# Nanobody mutants against a Lactobacillaceae nitrate reductase

Target, nitrate reductase (possibly a single domain): MINIEKLNSLKGGFIYLSKMIDYPTQDILNPDFLDDFKKNYPNTPHKDELTEIITAMQAYTLEDIKTHYVSLFELNNRYTLYMTYYKMTDSRERGQVLAKLKMLYEMFGVQIEGTELSDYLPLMLEFLTFSDWKDDYRQQDLKLLFSVIEDGTFNLLEKSEEESDDLYFRTISIIRAELRSCVEQPEVKQPKMTQTGGE

Starting nanobody and first reference, numbered sequentially: QVQLQESGGGLVQPGGSLRLSCAASGLTSNFVRMSWYRQAPGKERELVATTAASVSLIQYADSVKGRFTISRDNAKNTVSLQMNSLKPEDTAVYYCNLKNFGGGGPSEYWGQGTQVTVSS

All structures and binding outcomes here are computational predictions, and none has been measured.

## 1. N30S/N100Y

Binder N30, in CDR1, hydrogen-bonds to target D32 and, through backbone, to D36. N100, in CDR3, has no stable contact.

Variant N30S/N100Y → large predicted affinity loss. Neither new residue holds the target, and binder T28 loses target N40, although S29 gains a bond to D36. Weaker CDR1 anchoring may be responsible, but this mutant cannot separate the swaps.

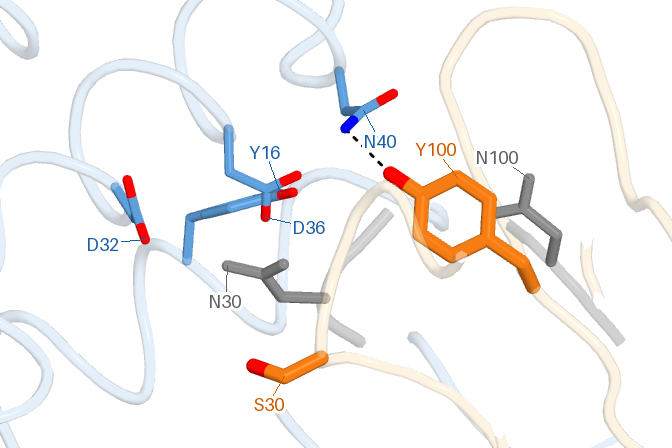
N30S/N100Y near target Y16, D32, D36 and N40, with old side chains gray, new ones orange and target residues blue. These views use one predicted model apiece and draw its polar contacts as dashes; the discussion ignores those that don't recur across predictions.

## 2. A53P

Binder A53, in CDR2, only grazes target F130.

Per the model, A53P probably impairs recognition severely. Proline rests against F130, while binder N30 loses its bond to target D32. The contacts hardly explain so large a drop; proline may restrict the loop unfavorably in this setting.

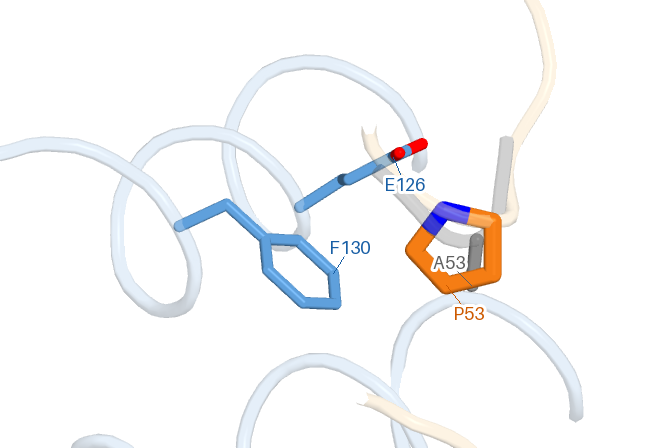
A53P with target E126 and F130.

## 3. F31Y

Binder F31, in CDR1, nestles among target I15, Y16, K19 and F33.

It seems from the prediction that F31Y binds more strongly than the reference, which it replaces. Tyrosine keeps the same partners. Its hydroxyl may suit the polar edge of this largely hydrophobic patch, though no new bond appears here to explain the gain.

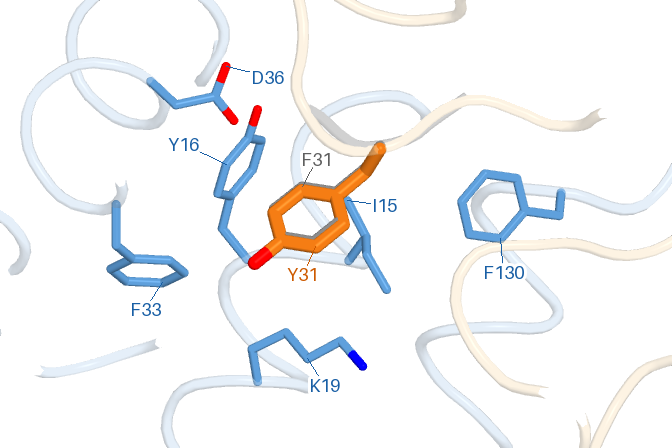
F31Y with target I15, Y16, K19 and F33.

## 4. S54P/I58R

In CDR2, binder S54 hydrogen-bonds to target E126. I58 pairs backbones with target Q111 and leans against E113.

Variant S54P/I58R → predicted affinity parity, so the reference stays. Proline touches E126 without the hydrogen bond, while arginine keeps the isoleucine's contacts and adds a salt bridge to E113. The swaps may offset each other, or both may matter little.

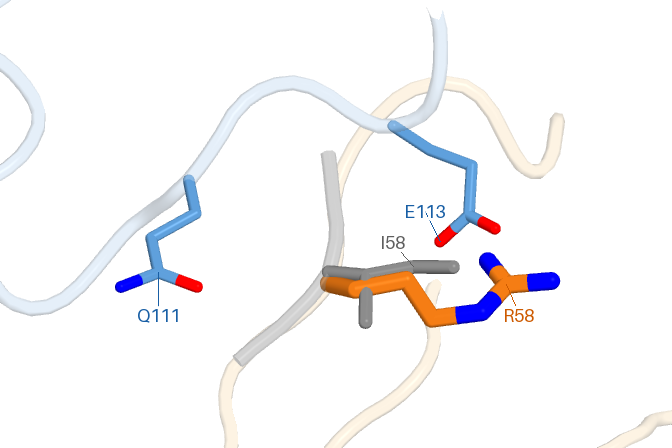
I58R with target Q111 and E113.

## 5. S29T

Binder S29, in CDR1, lightly brushes target Y16, D36 and N40.

Per the model, S29T probably weakens recognition. Threonine hydrogen-bonds to D36, but neighboring N30 loses its hold on target D32 and D36. The branched side chain may shift the loop, costing more than the new bond returns.

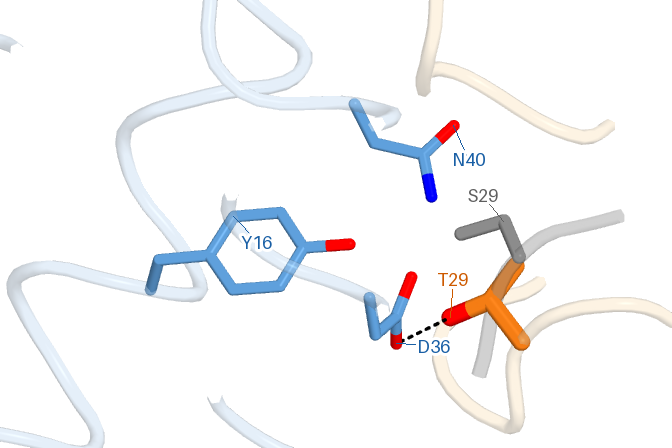
S29T with target Y16, D36 and N40.

## 6. G102Y

Binder G102, in CDR3, makes only glancing contact with target N40.

The G102Y mutant is predicted to bind less strongly than the reference. The ring lies against N40, but binder N30 again lets go of target D32 and D36. Added bulk in CDR3 may displace CDR1 from the same stretch of the target.

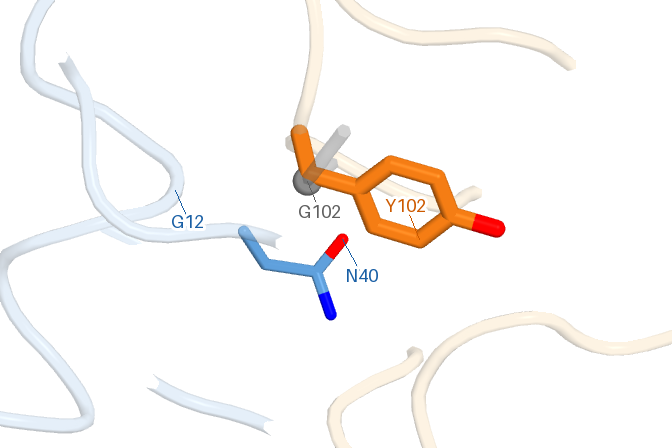
G102Y with target G12 and N40.

## 7. N30H/S54N

Binder N30 engages target D32 and D36, and S54 bonds to target E126.

Variant N30H/S54N → predicted affinity loss. H30 keeps only the backbone bond to D36, and N54 trades E126 for a backbone bond to target K19. Binder S29 picks up target Y16, and V55 meets E126 and F130. These additions apparently fail to replace the lost bonds to acidic side chains, though neither swap is isolated.

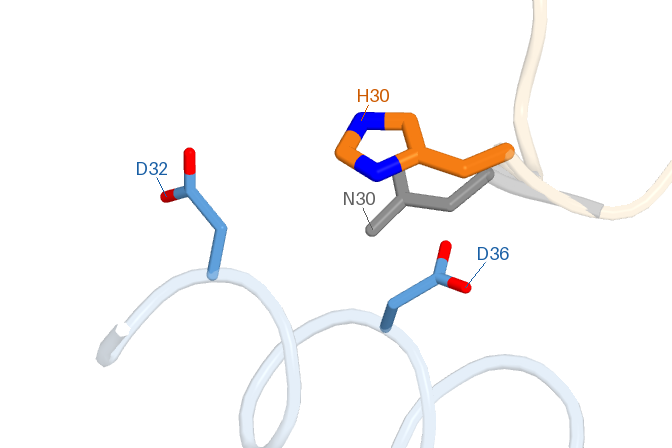
N30H with target D32 and D36.

## 8. L57K

Binder L57, in CDR2, sits among target V110, L123, E126 and F127.

Per the model, L57K probably damages recognition badly. Lysine merely skims target V110 and Q111, and a backbone bond between binder G103 and target N40 disappears. Despite the nearby glutamate, this pocket is mostly nonpolar and likely excludes a charge that is costly to strip of water.

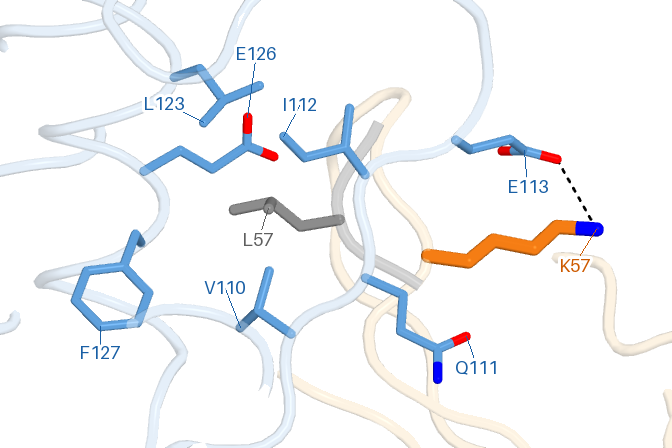
L57K with target V110, L123, E126 and F127.

## 9. S56R

Binder S56, in CDR2, pairs its backbone with that of target E113.

The S56R mutant is expected to bind more strongly than the reference. Arginine keeps the pairing, forms salt bridges with target D22 and E126, and lies along L123. Its length and charge plausibly reach acidic groups that serine cannot. The reference becomes F31Y/S56R.

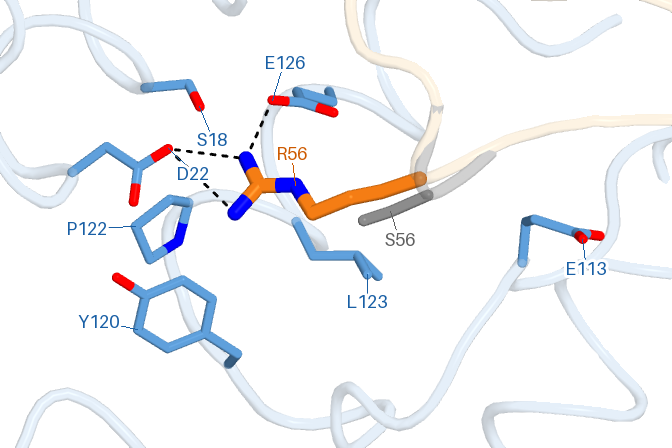
S56R with target D22, E113, L123 and E126.

## 10. Y31G/R33K

In CDR1, binder Y31 fills the patch of target I15, Y16, K19 and F33. R33 salt-bridges target D132, rests on F130 and bonds to its backbone.

Variant Y31G/R33K → large predicted affinity loss. Glycine leaves the patch nearly empty, and lysine keeps the polar links but not the packing against F130. Binder N30 shifts toward target Y16 and K19, and T28 loses N40. The missing ring is the likelier cause, but lysine may contribute.

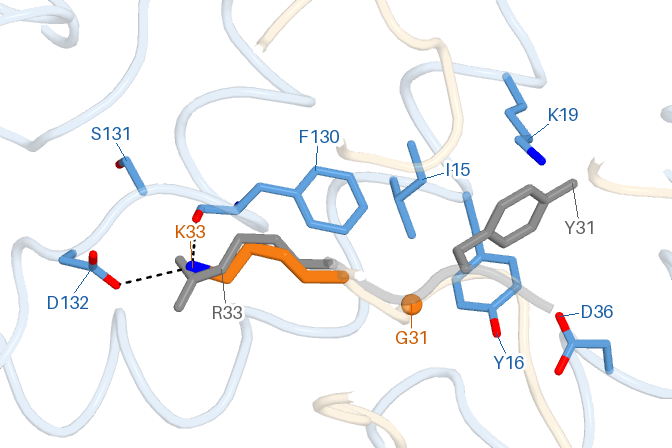
Y31G/R33K with target I15, Y16, K19, F130 and D132.

## 11. R56G/F101M

Binder R56 reaches target D22, E126 and L123. F101, in CDR3, contacts target K11, T129 and F130.

Per the model, R56G/F101M probably impairs recognition sharply. Glycine retains only the backbone pairing with target E113, and methionine loses K11. Removing the salt bridges likely hurts, given mutant 9, but the methionine's share is unknown.

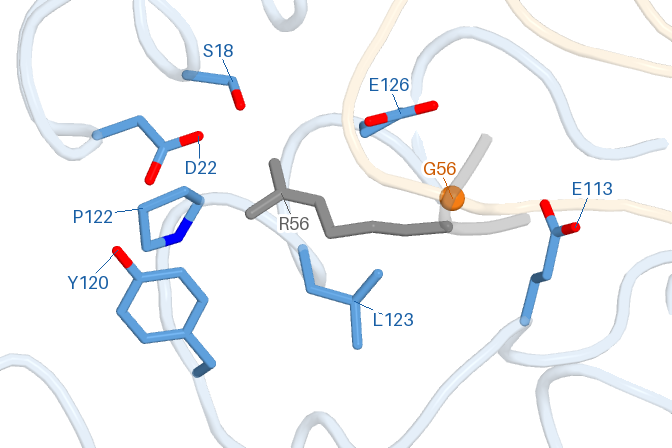
R56G with target D22, E113, L123 and E126.

## 12. N100Y

Binder N100 has no lasting target contact. Its swap from mutant 1 now comes alone.

In the prediction, N100Y seems to bind less strongly than the reference. Tyrosine hydrogen-bonds to target N40, and binder S29 to Y16 and D36, but N30 loses D32 and D36. As in mutant 6, a ring near N40 may unsettle CDR1.

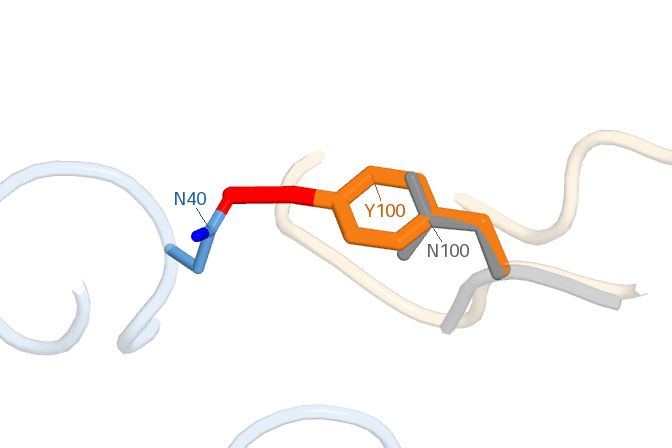
N100Y with target N40.

## 13. N30S

The other swap from mutant 1 replaces binder N30, the partner of target D32 and D36.

Variant N30S → predicted affinity loss. Serine scarcely reaches D36, and binder G103 loses its bond to target N40. Asparagine's amide probably spans this acidic site better. Each half of mutant 1 is thus unfavorable alone, at least on this reference.

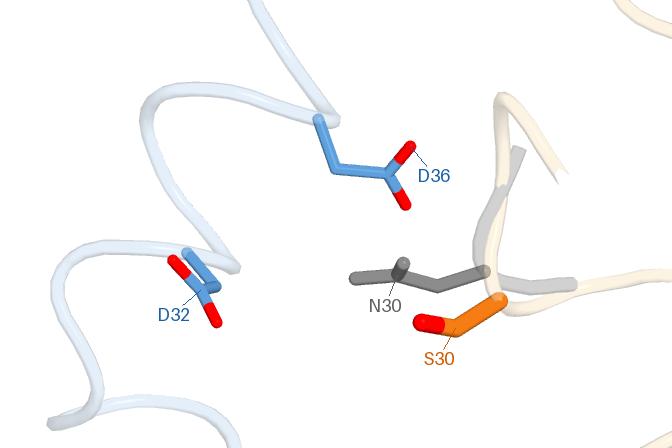
N30S with target D32 and D36.

## 14. F101L

Binder F101 lies against target K11, T129 and F130.

Per the model, F101L probably leaves recognition intact, and the reference is unchanged. Leucine keeps only T129, and binder T28 and N30 lose their hydrogen bonds. However, binder T50 and L57 now meet target F130, and R56 adds a backbone bond to E126. This repacking may compensate for the smaller side chain.

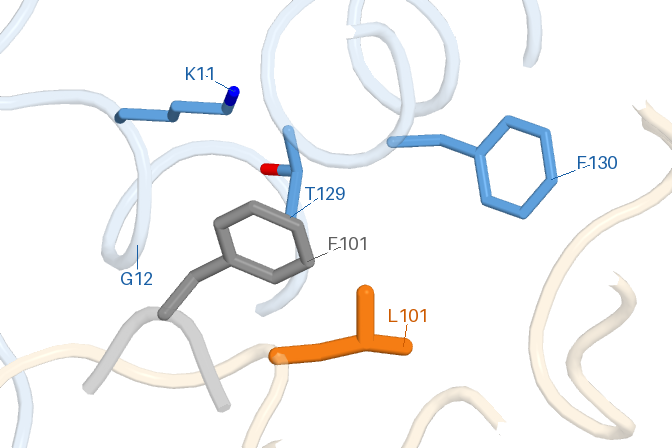
F101L with target K11, T129 and F130.

## 15. A52T/A53P

In the current reference, binder A52 and A53 both sit against target F130.

The A52T/A53P mutant is predicted to bind more strongly than the reference and is carried forward. Both residues keep F130, and threonine also touches and hydrogen-bonds to target E126. Binder S29 gains bonds to target Y16 and D36, and Y31 reaches D36. Meanwhile N30 loses D32 and its packing against D36, and R56 gives up its E126 salt bridge.

Threonine plausibly suits a spot that is both aromatic and acidic. Proline fared badly in mutant 2, so its effect may depend on context. Because the reference has also changed since then, neither swap can take sole credit.

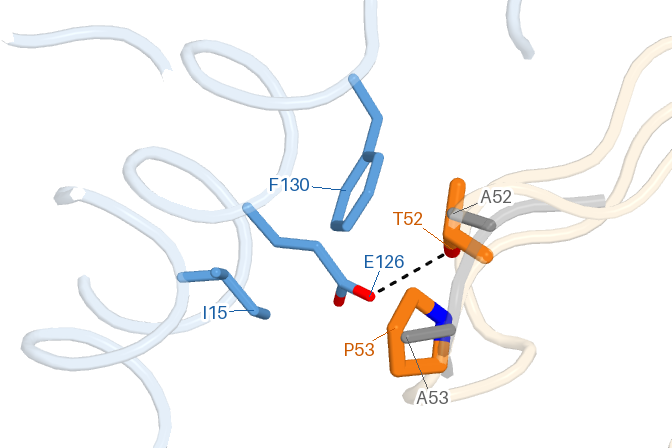
A52T/A53P with target I15, E126 and F130.

## What the predictions favor

The best design is F31Y/A52T/A53P/S56R, with a confidently modelled interface and much stronger predicted binding than the start.

Final sequence: QVQLQESGGGLVQPGGSLRLSCAASGLTSNYVRMSWYRQAPGKERELVATTTPSVRLIQYADSVKGRFTISRDNAKNTVSLQMNSLKPEDTAVYYCNLKNFGGGGPSEYWGQGTQVTVSS

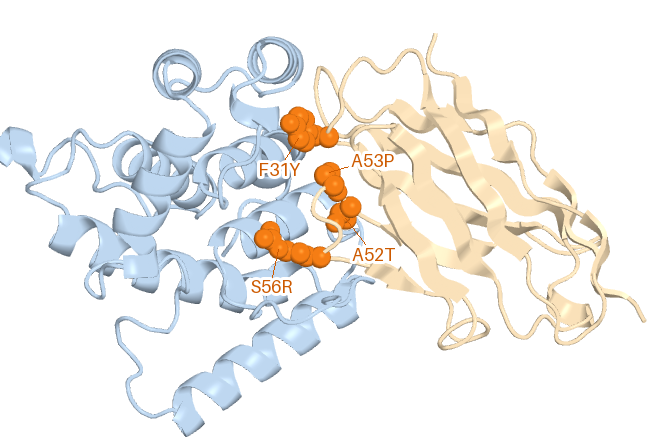
The final complex, with the target pale blue, the binder pale orange and side chains that differ from the start as orange spheres.

The predictions favor hydrophobic anchors bordered by partners for the target's acidic residues. Binder position 31 suits an aromatic ring against target I15, Y16, K19 and F33, preferably tyrosine, whose final pose also hydrogen-bonds to D27. Position 57 suits a nonpolar side chain such as leucine among target V110, L123 and F127. Binder R33, the T52/P53 pair and F101 surround target F130, with leucine tolerated at 101.

Arginine is favored at binder position 56, where it reaches target D22. Binder R33 pairs with target D132, and the hydroxyls of T52 and S54 serve E126. Backbone bonds from binder 56 and 58 to target E113 and Q111 persist across different side chains. Near target D36, the small polar binder residues S29 and N30 fare best.

The predictions argue against lysine at binder 57, threonine at 29, serine at 30, tyrosine at 100 or 102, and proline at 53 alone in the starting design. Glycine at 31 or 56 is also suspect, although each was tried only alongside another swap.